# Mutating a minibinder against a MucBP domain-containing protein

The target was a MucBP domain-containing protein from Bacilli.

Target sequence: KLPTNSKGTLTGQAQTVTYVYTKNPVKAADVTVNYVDEDGKAIPSVSPQTISGNVGDSYDTTTDVYKLAIDGYTLDERKLPTNSKGTLTGQAQTVTYVYTKNPVKAADVT

Starting binder sequence: ESLRERIRRINREAPVDAPGLRFLLAEVEEEEEEGEASDAEITAIIVEMLSAQIRILTRNLRRAIRRGEDNENAHRQVLRRIREIRRFIRVLLQ

The two are predicted to dock like this:
Amino acid sequence: KLPTNSKGTLTGQAQTVTYVYTKNPVKAADVTVNYVDEDGKAIPSVSPQTISGNVGDSYDTTTDVYKLAIDGYTLDERKLPTNSKGTLTGQAQTVTYVYTKNPVKAADVT
Amino acid sequence: ESLRERIRRINREAPVDAPGLRFLLAEVEEEEEEGEASDAEITAIIVEMLSAQIRILTRNLRRAIRRGEDNENAHRQVLRRIREIRRFIRVLLQ
């Protein structure tokens, strides 16, 4: 039985729908937005975020709620993800923003 | 009882993002190995980290709303994340 008819798949099996790309709502795999430092280590002040929806929905991680300004870090604009915008599909996607930790001297340098 | 056990229980009961919890558990492990920090001190460190997450998410959400970025689904998801982090902090401080 369908738990909800506002989104998601009609049957929980998307074999035919994925193949045909019908206009019936098909739940997409999530897009995960990661925030890492230069070494690929997770930045402790932010957790990854998740974008959910249906196959065919657009996503845009360049908005302020996803492309975060993080205290103590500077976004590395040389390593911006090429998939920052796109379309939800049946395949999981990862969008990774890379940051450089700002230098902090012994005293505040306000 | 122990901070590690509380974190594991919360992870099982609440839909908190698993990567964030793994990072928190690793921080607890490092503080315990140093042998300098009590459970209260480790809890304070974790609460400060989580509070910083809330500040960052809130500031960026407010900016997005002020700019008129029209993405209600994203705004709702961020608000849900903020509420979950606040709930986690409250359980840690019990």
């Amino acid at each position: 039985k369908l738990p909800t008819n506002s989104k998601g798949t009609l049957t929980g099996q998307a074999q035919t729908v994925t193949y045909v790309y019908t206009k019936n709502p098909v739940k997409a795999a999530d897009v995960t937005v990661n925030y890492v430092d230069e070494d690929g280590k997770a930045i402790p002040s932010v957790s990854p975020q998740t974008i959910s929806g249906n196959v065919g929905d657009s996503y845009d991680t360049t908005t302020d709620v996803y492309k975060l300004a993080i205290d103590g870090y500077t976004l590395d604009e040389r390593k911006l993800p090429t998939n920052s915008k796109g379309t939800l599909t049946g395949q999981a996607q990862t969008v990774t923003y890379v940051y450089t930790k700002n230098p902090v001297k012994a005293a505040d340098v306000t | 009882e122990s901070l590690r056990e509380r974190i594991r229980r919360i992870n099982r009961e609440a839909p908190v993002d698993a990567p964030g919890l793994r990072f928190l558990l690793a921080e607890v492990e490092e503080e315990e190995e140093e042998g300098e920090a009590s459970d209260a001190e480790i809890t304070a460190i974790i609460v400060e980290m989580l509070s910083a997450q809330i500040r960052i998410l809130t500031r960026n959400l407010r900016r997005a709303i002020r700019r008129g970025e029209d993405n209600e689904n994203a705004h709702r998801q961020v608000l849900r994340r903020i509420r979950e982090i606040r709930r986690f902090i409250r359980v840690l401080l019990q």

All structures and outcomes described here were computed rather than measured.

## Trial 1: Leu61→Val + Glu69→Leu

Binder Leu61, in helix 3, rested against target Val65. Glu69, in a loop, touched target Thr63 and Asp64 and hydrogen-bonded to the latter's backbone. The pair was a predicted regression from the starting design, which remained the incumbent. The variant could not be placed reliably, perhaps because valine shortened a hydrophobic contact or leucine lacked a polar tip.

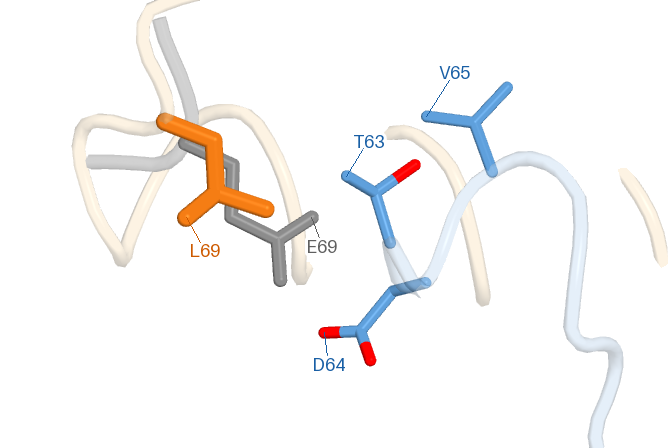
Glu69→Leu beside target Thr63, Asp64 and Val65, with the old side chain gray, the new one orange and target residues blue. In every panel, a dashed line is a polar contact in that particular model; some don't hold up in repeat predictions, and the text doesn't count them.

## Trial 2: Asp17→Ser

Asp17, in a binder loop, had no consistent target contact. The mutant was predicted to bind about equally well and was not kept. Serine only grazed target Pro48, while binder Glu69 stopped packing against target Asp64.

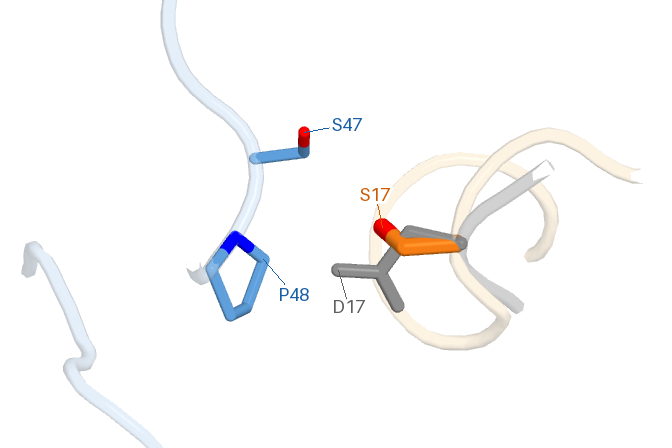
Asp17→Ser with target Ser47 and Pro48.

## Trial 3: Asn60→Ile + Gln77→Leu

Binder Asn60, in helix 3, lay against target Leu68 and hydrogen-bonded to the Ala69 backbone. Gln77, in helix 4, brushed target Thr50, Ile51, Ser52 and Tyr66. The variant came out far behind the incumbent in the prediction, with no dependable pose. Isoleucine's side chain cannot hydrogen-bond, a plausible cost, although Leu77 may have contributed.

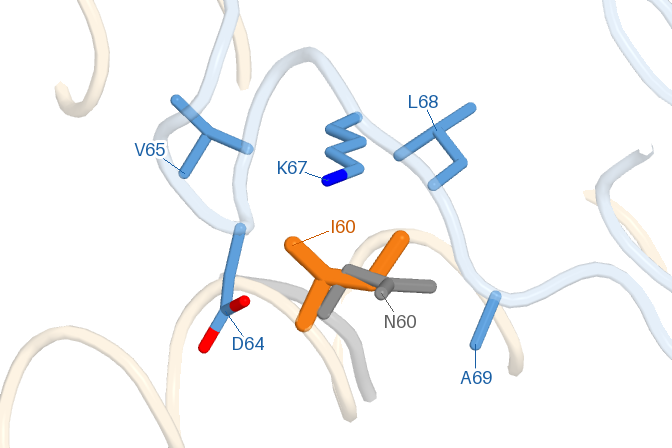
Asn60→Ile overlaid on the earlier pose, near target Leu68 and Ala69.

## Trial 4: Pro19→Phe + Asn60→Leu

Binder Pro19, in helix 2, sat against target Pro48, while Asn60 bonded to the target backbone at Ala69. The result was a large predicted regression. Again no convincing pose emerged, which was consistent with a need for the Asn60 amide, though the bulky Phe19 could also have been responsible.

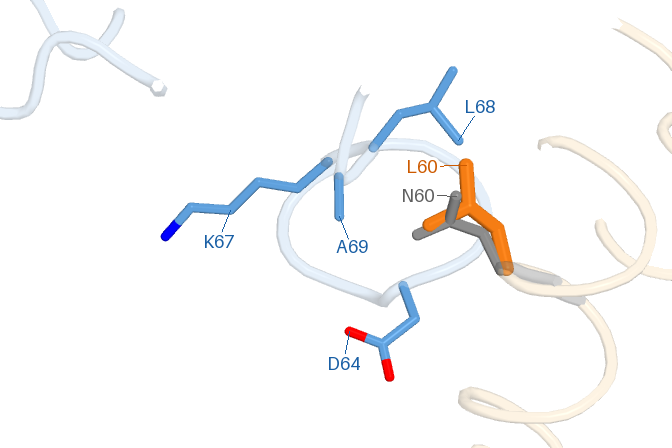
Asn60→Leu overlaid on the earlier pose, near target Leu68 and Ala69.

## Trial 5: Phe23→Trp + Gln53→Ser

Binder Phe23, in helix 2, contacted target Pro44. Gln53, in helix 3, lay across target Ser45 and Val46 and hydrogen-bonded to Ser47. This variant was predicted to bind better and became the incumbent.

Trp23 kept the Pro44 contact, and Ser53 bonded to the target's Ser45 backbone. Binder Arg81 gained a bond to the target's Pro48 backbone, while binder Ile56 lost contact with target Val46. A broader ring and a shorter polar side chain may have fitted this target loop more closely, but their effects were not separated.

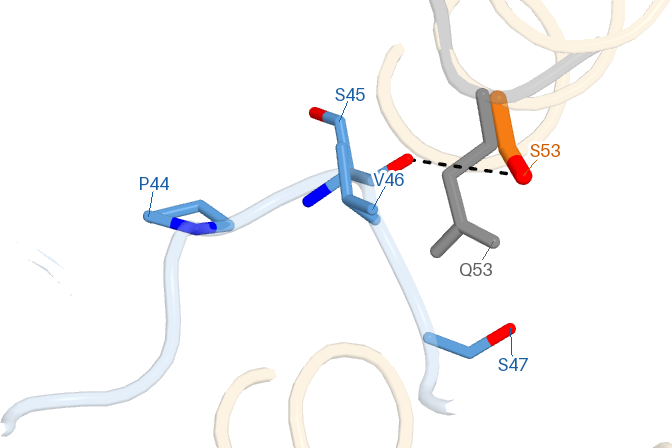
Gln53→Ser beside target Pro44, Ser45, Val46 and Ser47.

## Trial 6: Glu69→Gln

Binder Glu69 bonded to the backbone of target Asp64, but also held a negative charge close to that acidic side chain. The mutant came out ahead in the prediction and became the incumbent. Gln69 preserved the packing and backbone bond and added another hydrogen bond to Asp64, while binder Ile56 regained target Val46. The amide probably replaced repulsion with hydrogen-bond donation at almost no change in shape.

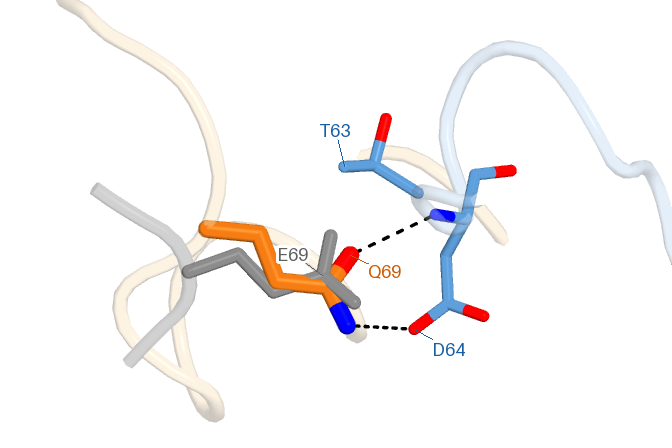
Glu69→Gln with target Thr63 and Asp64.

## Trial 7: Glu27→Gln + Met49→Phe + Ile56→Arg + Arg63→Tyr

Binder Glu27, in helix 2, skimmed target Pro44. In helix 3, Met49, Ile56 and Arg63 met target Pro44, Val46 and Asp64, respectively. The combination was a large predicted regression and gave no trustworthy pose. Putting a charge against Val46 and removing one beside Asp64 were both plausible causes, but no single mutation could be blamed.

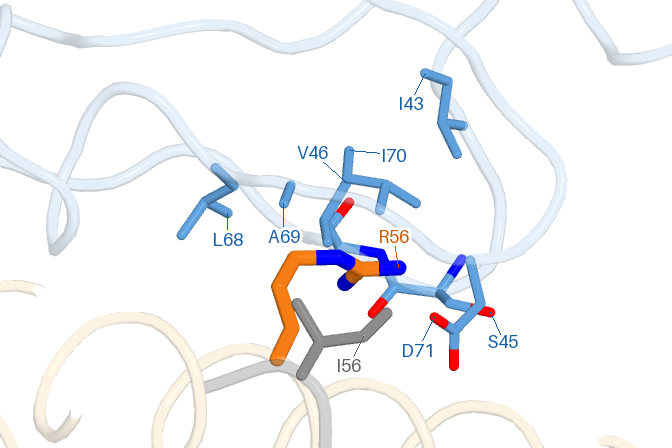
Ile56→Arg overlaid on the earlier pose, near target Val46, Leu68 and Ile70.

## Trial 8: Ala18→Pro + Ala52→Ser + Asn73→Lys + Arg81→Asn

Binder Ala18 (helix 2) and Asn73 (helix 4) had no regular target partners. Ala52 (helix 3) grazed target Ser45, and Arg81 (helix 4) hydrogen-bonded to target Ser47. The variant was expected to bind better, and all four mutations were carried forward.

Ser52 bonded to the target's Ser45 backbone, and Lys73 formed a salt bridge with target Asp57. Pro18 made no steady contact, and Asn81 only brushed target Gln49 and Thr50. Binder Pro19 reached target Thr32 and Ser53 engaged target Ser45 and Val46 more fully, although Trp23 left Ser45. The new polar contacts may have helped, but credit belonged to the group.

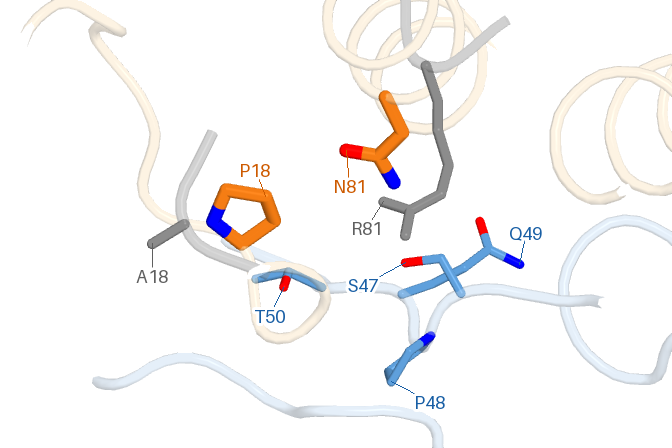
Arg81→Asn and Ala18→Pro with target Ser47, Pro48, Gln49 and Thr50.

## Trial 9: Asp17→Ser

Binder Asp17, now next to Pro18, still lacked a steady target contact. The mutant came out far ahead in the prediction and became the incumbent. Ser17 merely grazed target Pro48 and Thr50. However, binder Pro19 gained target Thr50 and Trp23 bonded to the target's Ile43 backbone, while Gln77 lost its packing on target Ile51. Since this mutation had been neutral in trial 2, its benefit probably depended on the intervening changes, perhaps by letting helix 2 settle differently.

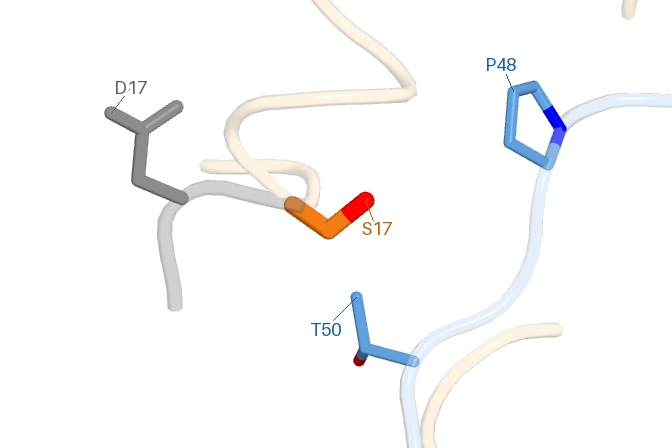
Asp17→Ser with target Pro48 and Thr50.

## Trial 10: Arg4→Ile + Val78→Ala

Binder Arg4, in helix 1, had no lasting target contact, whereas Val78, in helix 4, nestled against target Val65 and Tyr66. The pair was a large predicted regression. Ile4 also lacked a partner, Ala78 scarcely reached Val65, and binder Pro19 lost target Thr50. Reduced hydrophobic packing at position 78 was the likelier cause.

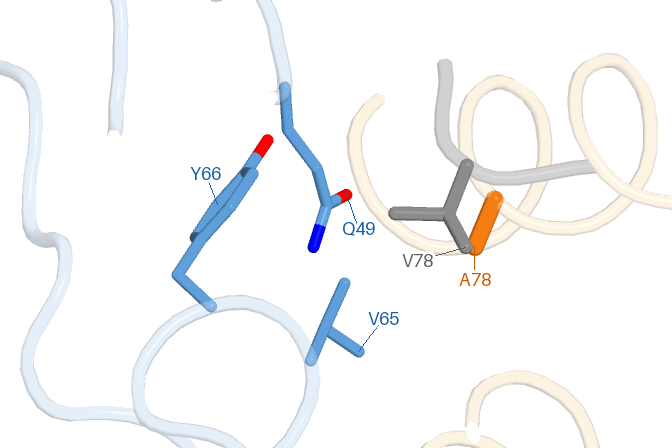
Val78→Ala with target Gln49, Val65 and Tyr66.

## Trial 11: Val91→Arg

Binder Val91, near the end of helix 4, made no steady contact with the target. The mutant was predicted to bind far worse. Arginine made none either, and although binder Pro19 lost target Thr50, the contacts did not explain so large an effect.

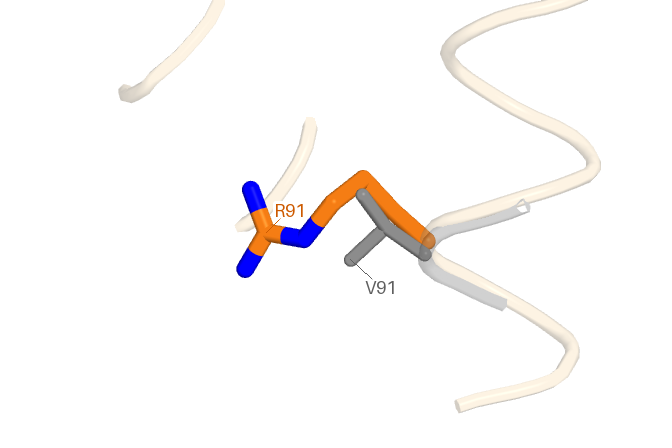
Val91→Arg, with no target residue close enough to be drawn.

## Trial 12: Ser52→Ala + Ile56→Thr + Leu61→Met + Gln69→Arg

Binder Ser52 and Gln69 hydrogen-bonded to target Ser45 and Asp64, respectively. Ile56 covered target Ser45 and Val46, and Leu61 touched Val65. The variant fell far behind the incumbent in the prediction.

Ala52 lost the bond, Thr56 retained only Val46, and Arg69 disengaged despite a charge complementary to Asp64. Met61 kept Val65. New contacts from binder Ala64 and Gln77 evidently did not offset the losses.

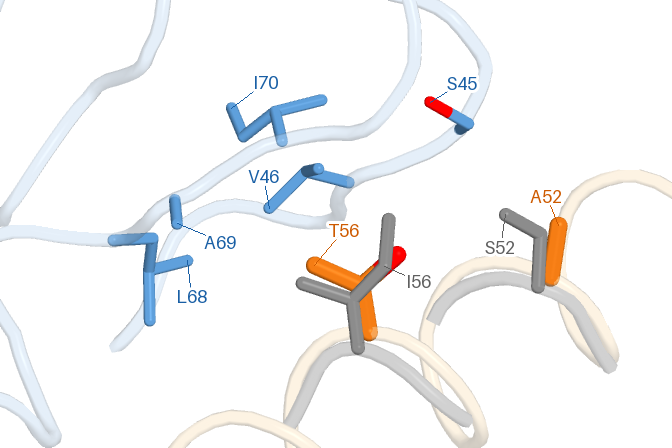
Ile56→Thr and Ser52→Ala with target Ser45, Val46, Leu68 and Ile70.

## Trial 13: Pro19→His + Gly20→Leu

Binder Pro19 touched target Thr32, Pro48 and Thr50, while neighboring Gly20 skimmed target Ser47 and Pro48. No clear change was predicted, so the incumbent stayed. His19 gave up Thr50 but hydrogen-bonded to Thr32. Leu20 rested against Ser47, and binder Ser53 gained a bond to that residue. Gains and losses apparently balanced.

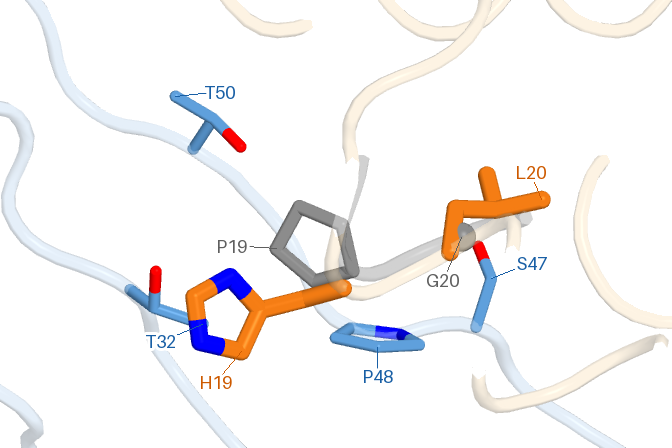
Pro19→His and Gly20→Leu with target Thr32, Ser47, Pro48 and Thr50.

## Trial 14: Ile56→Thr

Binder Ile56 lay against target Ser45 and Val46. This single mutant was expected to bind far worse. Thr56 contacted target Ile70 instead, and binder Trp23 lost its bond to the target's Ile43 backbone. Threonine is branched like isoleucine but smaller and polar, so it probably covered Val46 poorly. This mutation alone could have accounted for trial 12.

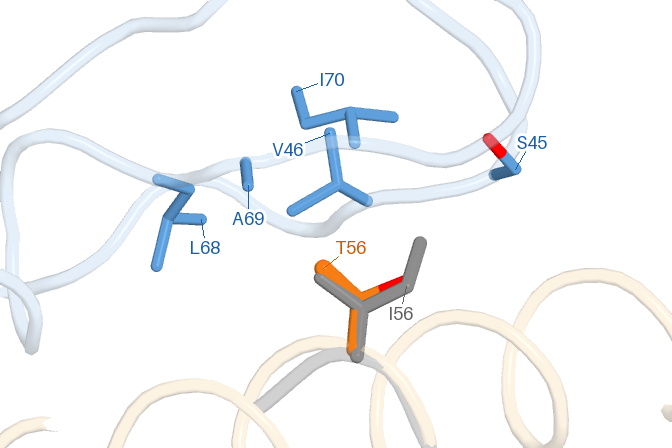
Ile56→Thr with target Ser45, Val46 and Ile70.

## Trial 15: Val78→Ala

Binder Val78 pressed against target Val65 and Tyr66. The mutant came out far behind in the prediction. Alanine hardly reached Val65, binder Leu61 lost that residue too, and Pro19 lost target Thr50. Valine's branches seemed to support a shared hydrophobic patch, and Arg4→Ile was not needed to explain trial 10.

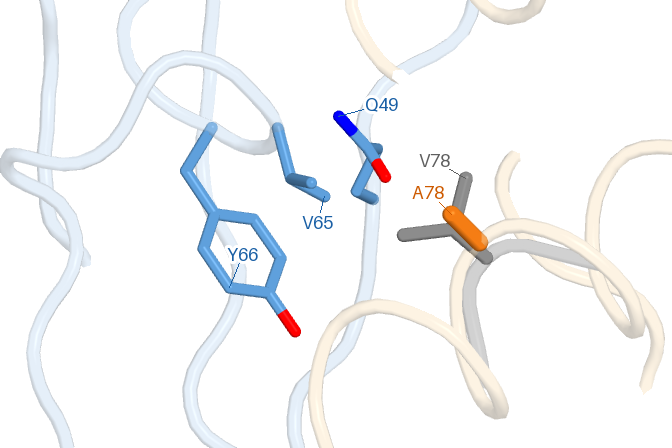
Val78→Ala with target Gln49, Val65 and Tyr66.

## Trial 16: Gly20→Ser + Trp23→Phe + Asn60→Val + Ala74→Ile

Binder Gly20 skimmed target Ser47 and Pro48. Trp23 spanned target Pro44 and Val46 through Pro48 and bonded to the Ile43 backbone. Asn60 bonded to the target's Ala69 backbone, and Ala74, in helix 4, touched target Tyr66. The combination was a large predicted regression.

Phe23 shifted to target Asn34 and Ala42 while keeping Pro48, and Val60 touched target Asp64, Val65 and Leu68. Ser20 and Ile74 made only glancing contacts. Losing both backbone bonds may have outweighed new bonds from binder Asn81 to target Gln49 and Thr50.

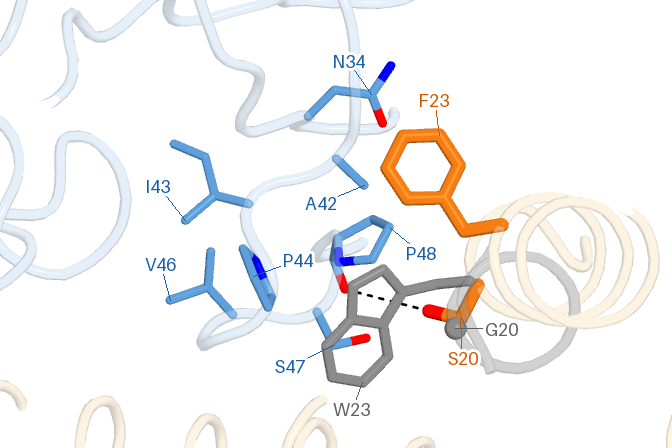
Trp23→Phe and Gly20→Ser with target Asn34, Ala42, Ile43, Pro44 and Pro48.

## Trial 17: Met49→His

Binder Met49, in helix 3, leaned on target Pro44. The mutant was predicted to bind far worse. His49 kept that contact and added a bond to the Pro44 backbone, but binder Pro19 lost target Thr32 and Thr50, and Trp23 lost its bond to target Ile43. The rigid, polar ring may have displaced helix 2 where flexible methionine had fitted.

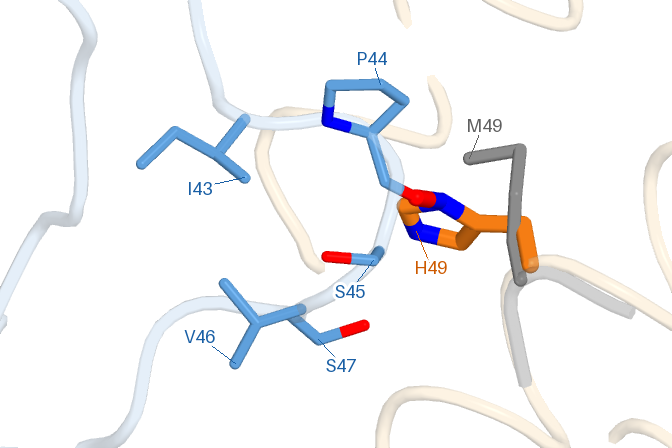
Met49→His beside target Ile43, Pro44 and Ser45.

## What this target wants from a binder

The best design came from trial 9. It had a confidently modelled interface and was predicted to bind far better than the start. It carried Asp17→Ser, Ala18→Pro, Phe23→Trp, Ala52→Ser, Gln53→Ser, Glu69→Gln, Asn73→Lys and Arg81→Asn.

Final binder sequence: ESLRERIRRINREAPVSPPGLRWLLAEVEEEEEEGEASDAEITAIIVEMLSSSIRILTRNLRRAIRRGQDNEKAHRQVLRNIREIRRFIRVLLQ

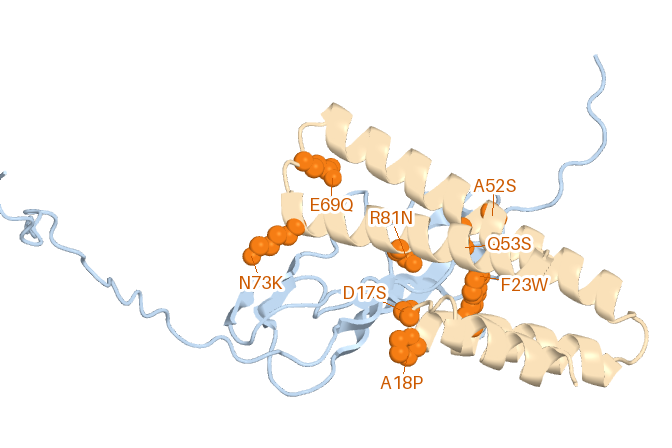
The final complex, with the target pale blue, the binder pale orange and side chains differing from the start as orange spheres.

Along the target loop from Ile43 to Pro48, the predictions favored hydrophobic cover from binder Met49 and Ile56, together with Trp23, Ser52 and Ser53, which hydrogen-bonded to the backbone. Those last three were introduced only in groups. Nearby, Ser17 helped only in the later background.

At target Val65, Tyr66 and Leu68, the predictions favored nonpolar packing from binder Leu57, Leu61, Ala74 and especially Val78. Target Asp64 suited the neutral amide of Gln69. Binder Arg63 and Arg67 also formed salt bridges with Asp64, as Arg59 did with target Asp71 and Glu30 with target Lys41, though none was tested alone.

The predictions argued against an acid at binder position 69, threonine at 56, alanine at 78, histidine at 49 and, for unclear reasons, arginine at 91. They also favored keeping Asn60 for its bond to the target's Ala69 backbone, although its hydrophobic replacements always came with other mutations.